Nanobody design against a Bacillota nucleotidyltransferase domain-containing protein

Target sequence: MVRSFAEAAAVIRTTVMDKYPQVSRAFIFGSFADGVQTADSDLDVLIETRVAMGLSFLSLIQDIERAAGLVVDVITTRQALELESKFGYEITKKARIVYERAED

Starting nanobody, numbered sequentially along the chain: QVQLVESGGGLVQAGGSLRLSCAASGFTLRNLFLHWYRQAPGKEREWVAAIYSGGSLIHYADSVKGRFTISRDNAKNTVYLQMNSLKPEDTAVYYCNVLRFIGEDGKIDYWGQGTQVTVSS

Folding the sequences together gives this model.
């Protein structure tokens, strides 16, 4: 079970790099990004996609949950921007990048 | 079936306090964006407060910042709105809203039936 930002970042990076080419960038937000995570915290992941993932979106969540050993929440940058516009959430401002795909 | 039931409204003097509750059934408070809205007679419904189910992302409308506190209790599957220093302008029906994202493109909104808050001067 991951307990730190560094451990979570490594899991996300390893999971996304070869298996999920649809993901251009990945970030951590929420308690893990703020350094206030507890044993009961979810791991909150923000992804930027260049193409639709379809069913691979569920597979991504499951793979990260399996590797991290805790509940994982994934939203897209489009969803985050919508939330920020409507409700003032500071998701993208506080998100910390953990993976960026090389230019293709 | 998902249901949201608000309670805790009532009549209170200006400067007073109320605590609203929103009990959820048919789902757990995970992966959910939780909101309080309010609607005064003849006005549009307005957003008041927001909390992500993980509890680390909390935001308020400027009109209530510093006076209202949103919180959640996952064991009771309940969201709260503590309202302090109430003003007549806070008089409205208060609604609980849950927003759930479905995959990368979908979303579902759930709404409660509302609870009346009346603040007398």
């Amino acid at each position: 079970m991951v307990r730190s930002f560094a451990e979570a970042a490594a899991v996300i990076r390893t999971t996304v790099m070869d298996k999920y080419p649809q993901v251009s960038r990945a970030f951590i937000f929420g308690s893990f990004a703020d350094g206030v995570q507890t044993a009961d915290s979810d791991l909150d992941v923000l992804i930027e996609t260049r193409v639709a993932m379809g069913l691979s979106f569920l597979s991504l969540i499951q793979d990260i949950e399996r590797a991290a050993g805790l509940v994982v929440d994934v939203i897209t940058t489009r969803q985050a921007l919508e939330l920020e516009s409507k409700f003032g959430y500071e998701i993208t401002k506080k998100a910390r990048i953990v993976y960026e795909r090389a230019e293709d | 079936q998902v249901q949201l039931v608000e309670s805790g409204g009532g009549l209170v003097q200006a400067g007073g306090s109320l605590r609203l509750s929103c009990a959820a059934s048919g789902f757990t408070l995970r992966n959910l964006f939780l909101h309080w809205y309010r609607q005064a007679p003849g006005k549009e419904r307005e957003w008041v407060a927001a909390i992500y189910s993980g509890g680390s992302l909390i935001h308020y409308a400027d009109s209530v910042k510093g006076r209202f506190t949103i919180s959640r209790d996952n064991a009771k599957n309940t969201v709260y709105l503590q309202m302090n220093s109430l003003k007549p302008e806070d008089t409205a029906v208060y609604y609980c809203n849950v927003l759930r994202f479905i995959g990368e493109d979908g979303k579902i909104d759930y709404w409660g039936q509302g609870t009346q808050v009346t603040v007398s001067s």

All structures and effects described here are computed predictions, and real binding may differ.

1. F33Y/Y52K. In the nanobody, CDR1 residue F33 rests against target L83 and Y89, while CDR2 residue Y52 touches target F29 and hydrogen-bonds to target D44 and D73. The variant is a better predicted binder and becomes the baseline. Y33 keeps the old contacts, and K52 forms salt bridges with both aspartates. A positive charge probably suits this acidic patch, though the substitutions are not tested separately.

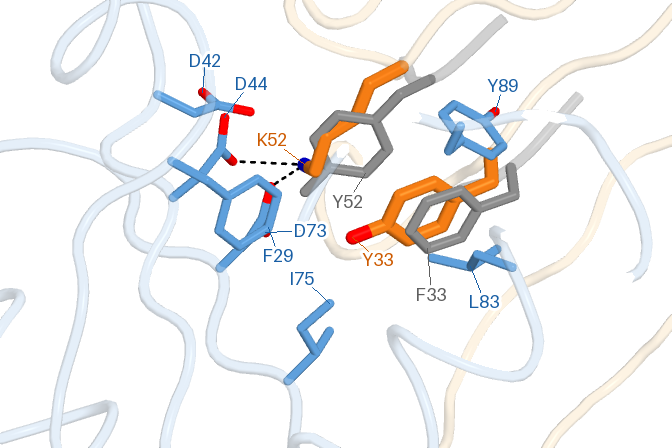
Y52K and F33Y near target D44, D73, L83 and Y89, with old side chains gray, new ones orange and target residues blue. Here and below, any dashes link polar atoms that lie close in one sampled model; the text counts only contacts that most of the models share.

2. Y33I/I51P/G106V. Y33 lies against target L83 and Y89; I51 in CDR2 grazes target Y89, and G106 in CDR3 grazes target Q79. The combination is predicted to be very harmful. I33 hardly reaches the ring's former partners, P51 has no stable contact, and the pose shifts. Losing the ring may be responsible, or proline may distort the start of CDR2.

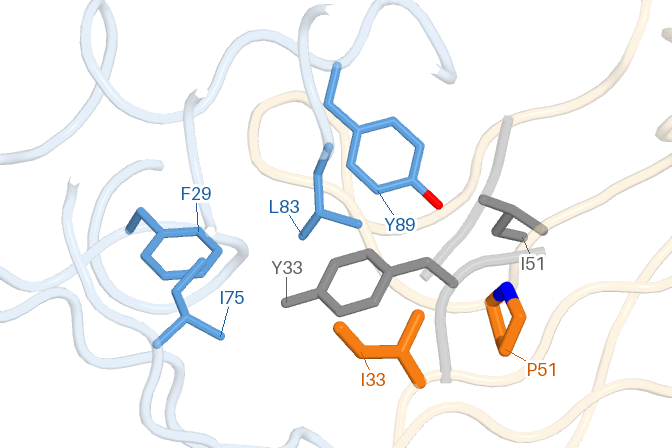
Y33I and I51P near target L83 and Y89.

3. F101L/G103W/E104L. In CDR3, F101 contacts target I75, Q79 and L83, and the G103 backbone hydrogen-bonds to target Q79. E104 sits against target A52, M53 and F57 and hydrogen-bonds to the backbone of target M53 and G54. By the model, this variant is much less likely to bind. L101 loses target L83, and W103 lies against target G54, L55 and F57. Leucine cannot accept the backbone hydrogen bonds that glutamate does, and the new greasy contacts apparently fail to compensate.

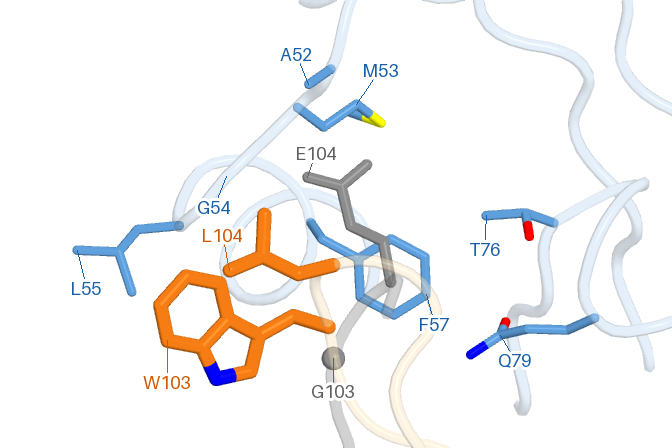
E104L and G103W near target M53, G54, F57 and Q79.

4. L34F/L57Y/N97A. L57 in CDR2 covers target F29, G30 and Y89; L34 in CDR1 and N97 in CDR3 only brush target Y89 and F87, respectively. The result is a poorer predicted binder. Y57 adds target I91, but nanobody H59 loses a hydrogen bond to the target E90 backbone. The contacts explain little, and the other substitutions may disturb the nanobody's own packing.

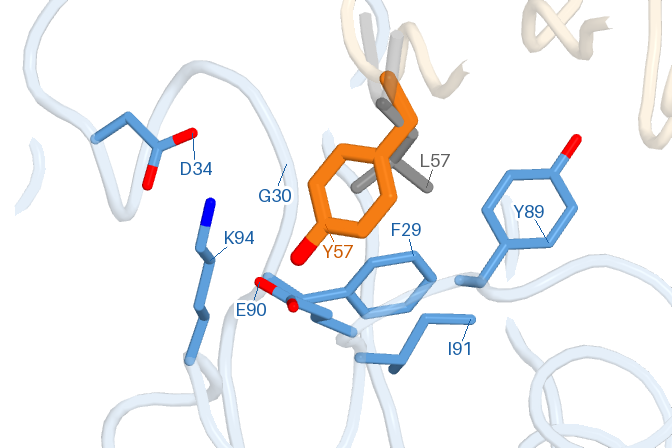
L57Y near target F29, G30, Y89 and I91.

5. G55R. G55 in CDR2 has no stable contact with the target. The substitution is predicted to be helpful and joins the baseline. R55 lies along target V36 and T38, and nanobody S56 gains contact with target G30, although R30 loses a salt bridge to target E65. The long side chain probably helps by reaching unused surface, since it forms no salt bridge itself.

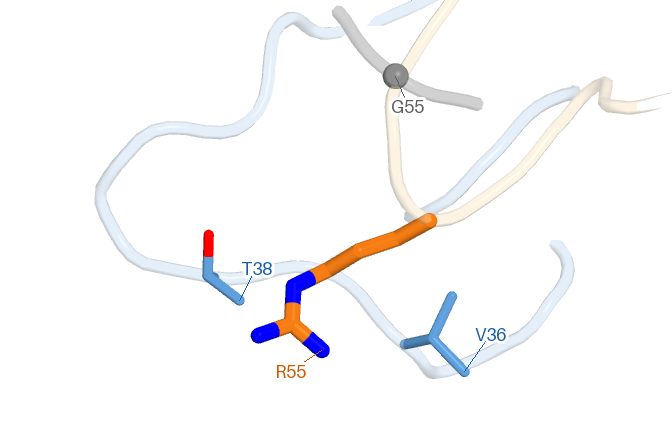
G55R near target V36 and T38, with the old binder laid onto the new pose.

6. H35I. H35 in CDR1 touches target F87 and Y89 and hydrogen-bonds to the latter. This change alone gives a far poorer predicted binder. I35 keeps target F87 but loses Y89, and nanobody Y33 loses a hydrogen bond to target D73. The site appears to need a polar partner for the target's tyrosine.

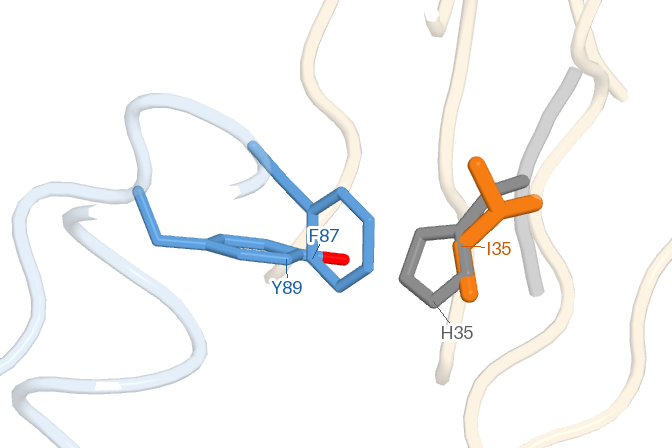
H35I near target F87 and Y89.

7. N31G/L34A/K107Y. N31 in CDR1 contacts target D42, V71 and D73, and L34 skims target Y89. K107 in CDR3 forms a salt bridge with target E82 but sits near the like-charged target K86. The set is predicted to be harmless, with no clear gain, so the baseline stays. G31 gives up most contact, Y107 trades the salt bridge for a hydrogen bond to target K86, and K52 gains a salt bridge to target D42. Gains and losses may cancel.

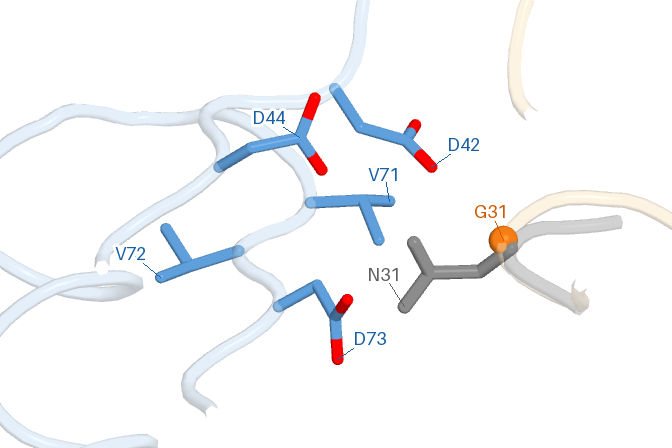
N31G near target D42, V71 and D73.

8. S56R/H59R/E104L. In CDR2, S56 hydrogen-bonds to target D34, and H59 lies along target G88, Y89 and E90. E104 holds the backbone of target M53 and G54. The model makes this variant much less likely to bind. R56 and R59 form salt bridges with target D34 and E90, respectively, but L104 has no stable contact and H35 loses target Y89. E104L, shared with variant 3, is a likely cause, though never tested alone.

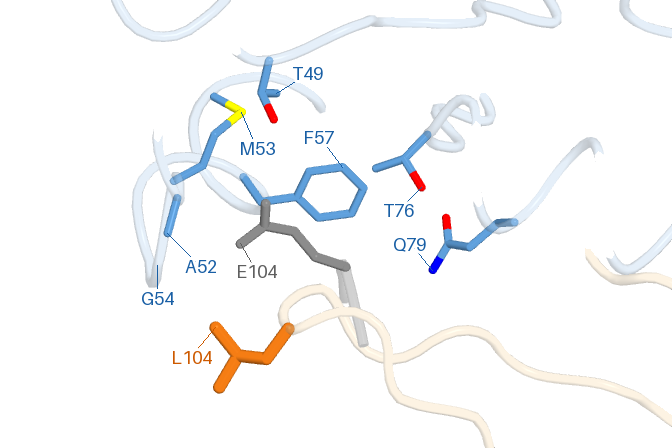
E104L near target A52, M53, G54 and F57.

9. L57R/L99Y/D105E. L57 covers target F29, G30 and Y89. In CDR3, L99 lightly touches target L83 and F87, and D105 pairs with target R78. These substitutions are predicted to be harmful. E105 keeps the salt bridge, and Y99 gains contacts along target E82, L83, K86 and F87. R57 pairs with target D34 but leaves the aromatic patch, which may cost more than the new contacts return.

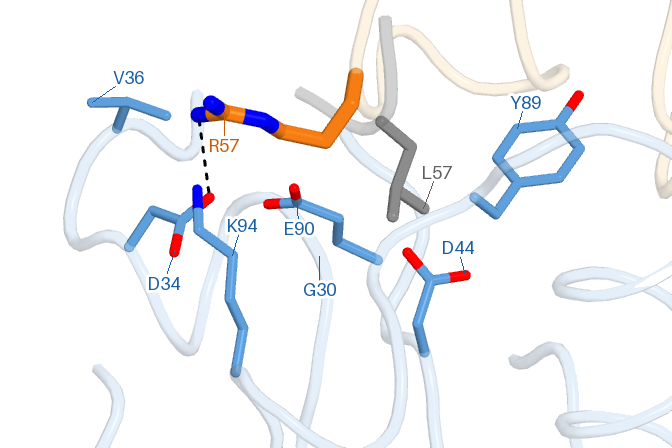
L57R near target G30, D34 and Y89.

10. H59F/G103I/E104Q. H59 hydrogen-bonds to the target E90 backbone, G103 to target Q79, and E104 to the backbone of target M53 and G54. The variant is less likely to bind, by the model. F59 keeps the packing without the hydrogen bond, I103 loses the bond to target Q79, and Q104 holds target M53 but not G54. Lost hydrogen bonding at any of these sites could explain the decline.

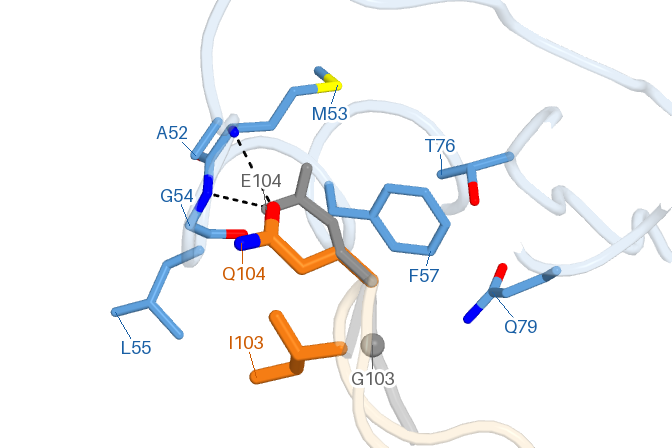
E104Q and G103I near target M53, G54, F57 and Q79.

11. K52W/L99I. K52 forms salt bridges with target D44 and D73, while L99 brushes target L83 and F87. A much poorer predicted binder results. W52 touches both aspartates and hydrogen-bonds to target D44, and I99 settles against target F87. Since contact is retained, the missing positive charge is a plausible cause, along with the added bulk.

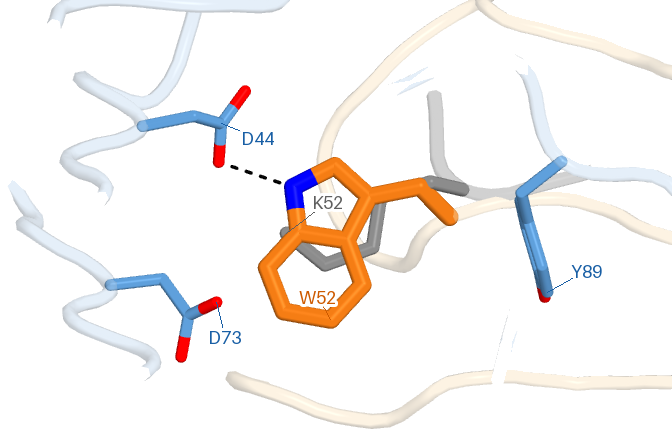
K52W near target D44 and D73.

12. N31G/G106S/K107R. N31 touches target D42, V71 and D73, G106 grazes target Q79, and K107 pairs with target E82. Together the changes are predicted to be helpful, and all enter the baseline. G31 and S106 make little or no contact, and R107 keeps the salt bridge. Nanobody R30 gains a salt bridge to target D40, and Y33 now rests against target D73 and I75. CDR1 may sit better, but N31G brings no net gain in variant 7 and cannot take sole credit.

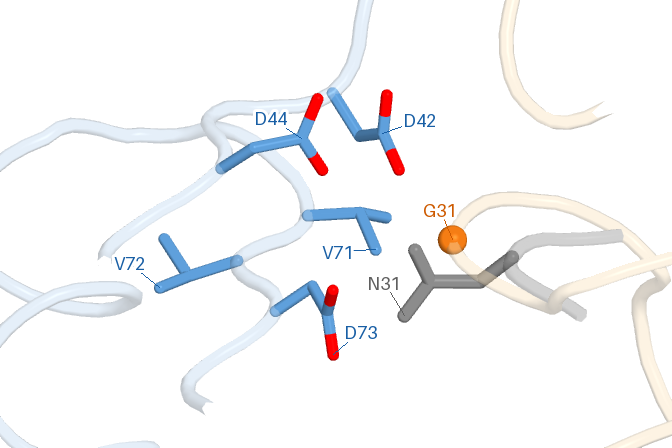
N31G near target D42, V71 and D73.

13. K52I/L57I/H59E. K52 pairs with target D42, D44 and D73, L57 covers target F29, G30 and Y89, and H59 contacts target G88 and Y89. This set is predicted to be strongly harmful. I57 and E59 keep those contacts, whereas I52 loses the salt bridges and touches only target Y89. As in variant 11, the acidic patch seems to need its counter-charge; E59 may also be repelled by target E90.

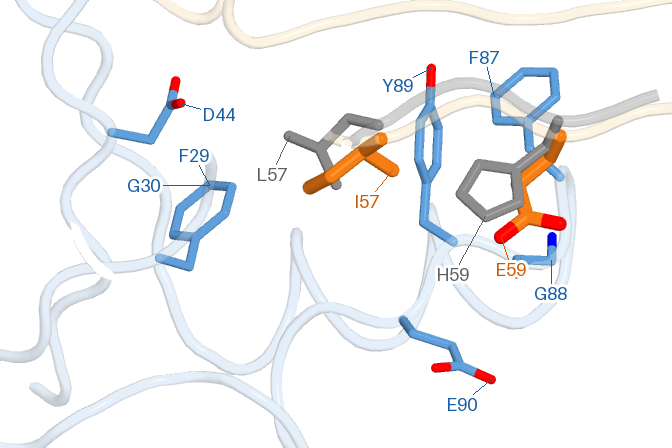
L57I and H59E near target F29, G30, Y89 and E90.

14. L32A/G54E/R100K. L32 in CDR1 and G54 in CDR2 have no stable target contact, while R100 in CDR3 pairs with target E65 and hydrogen-bonds to the target V72 backbone. The variant is more likely to bind, by the model, and is the new baseline. None of the new side chains holds the target steadily, but the G31 backbone hydrogen-bonds to target D42 and L99 meets target F87. The direct contacts do not explain the gain, which may come from loop shape.

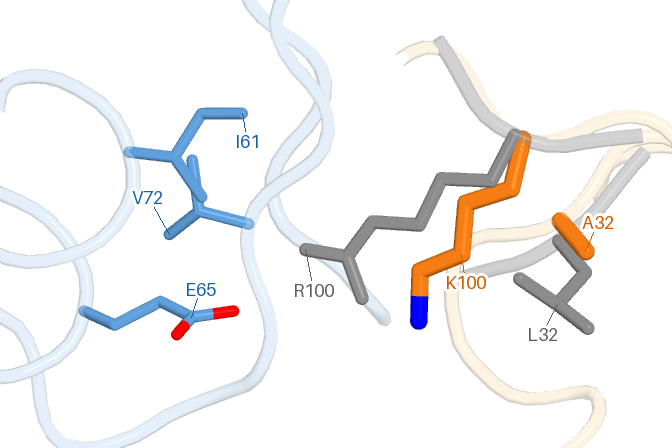
R100K and L32A near target I61, E65 and V72.

15. Y33I/S53L/G103I. Y33 hydrogen-bonds to target D73 and contacts target I75, L83 and Y89. S53 in CDR2 skims target S31, and G103 bonds to target Q79. This is a far poorer predicted binder, with no reliable placement on the target and so no new contacts to interpret. Y33I and G103I also appear in variants 2 and 10, respectively, making both suspects.

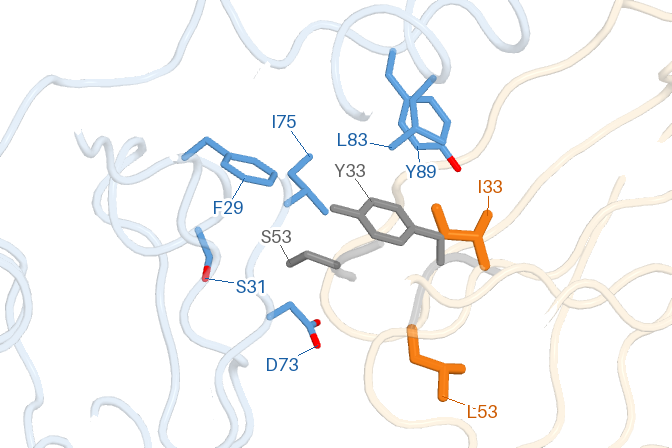
Y33I and S53L near target S31, D73, L83 and Y89.

16. L57V/F101I/G103K. L57 spans target F29, G30 and Y89, F101 spans target I75, Q79 and L83, and G103 bonds to target Q79. The predicted harm is large. K103 keeps the backbone bond, but V57 retains only target Y89 and I101 only target I75, while D105 and R107 lose their salt bridges. The smaller side chains probably underfill both patches.

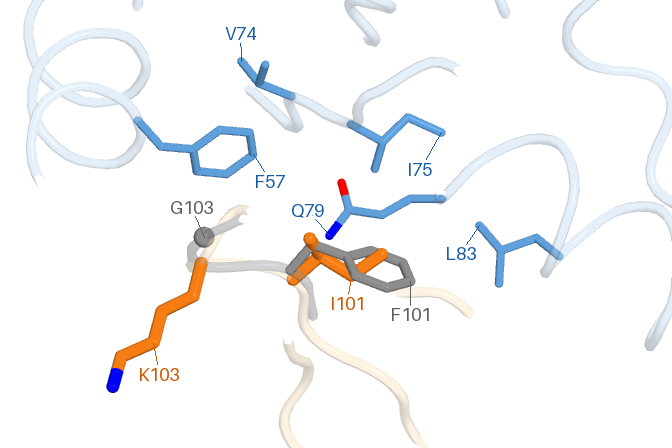
F101I and G103K near target I75, Q79 and L83.

17. H35N. H35 touches target F87 and hydrogen-bonds to target Y89. The substitution is predicted to be harmful, though less so than H35I was against its baseline. N35 keeps the hydrogen bond but loses target F87. Histidine seems to do both jobs, where asparagine and isoleucine each manage one.

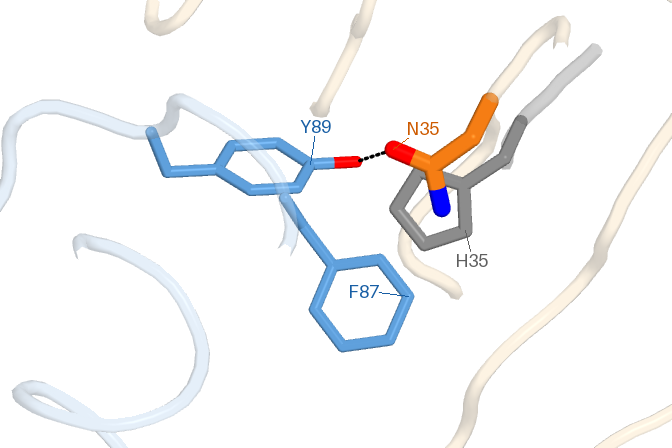
H35N near target F87 and Y89.

The best design is variant 14, a far better predicted binder than the start, with a confidently modelled interface. It carries N31G/L32A/F33Y/Y52K/G54E/G55R/R100K/G106S/K107R.

Final sequence: QVQLVESGGGLVQAGGSLRLSCAASGFTLRGAYLHWYRQAPGKEREWVAAIKSERSLIHYADSVKGRFTISRDNAKNTVYLQMNSLKPEDTAVYYCNVLKFIGEDSRIDYWGQGTQVTVSS

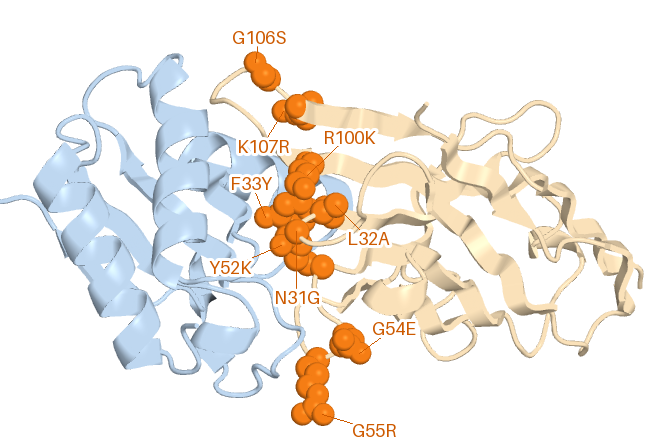
The final complex, with the target pale blue, the binder pale orange and side chains that differ from the start as orange spheres.

The predictions favor a binder that covers the target's aromatic residues and answers its acidic patch. Around target F87 and Y89, they favor histidine at nanobody position 35, supported by framework Y37 and W47. Aromatic rings at positions 33 and 101 cover target I75 and L83, and leucine at 57 covers target F29 and Y89. Lysine at 52 meets target D44 and D73, and arginine at 55 extends the interface to target V36 and T38. In CDR3, the favored arrangement is glycine at 103, glutamate at 104 against the backbone of target M53 and G54, an acid at 105 for target R78, and arginine at 107 for target E82.

The changes to avoid, by the model, are removing the charge at 52, putting leucine at 104, replacing H35 with isoleucine or asparagine, and shrinking the side chains at 33, 57 or 101. Only the preferences at 35 and 55 rest on single substitutions; the others are inferred from combinations and contacts. New salt bridges at the edge of the site do not rescue variants that give up these central interactions.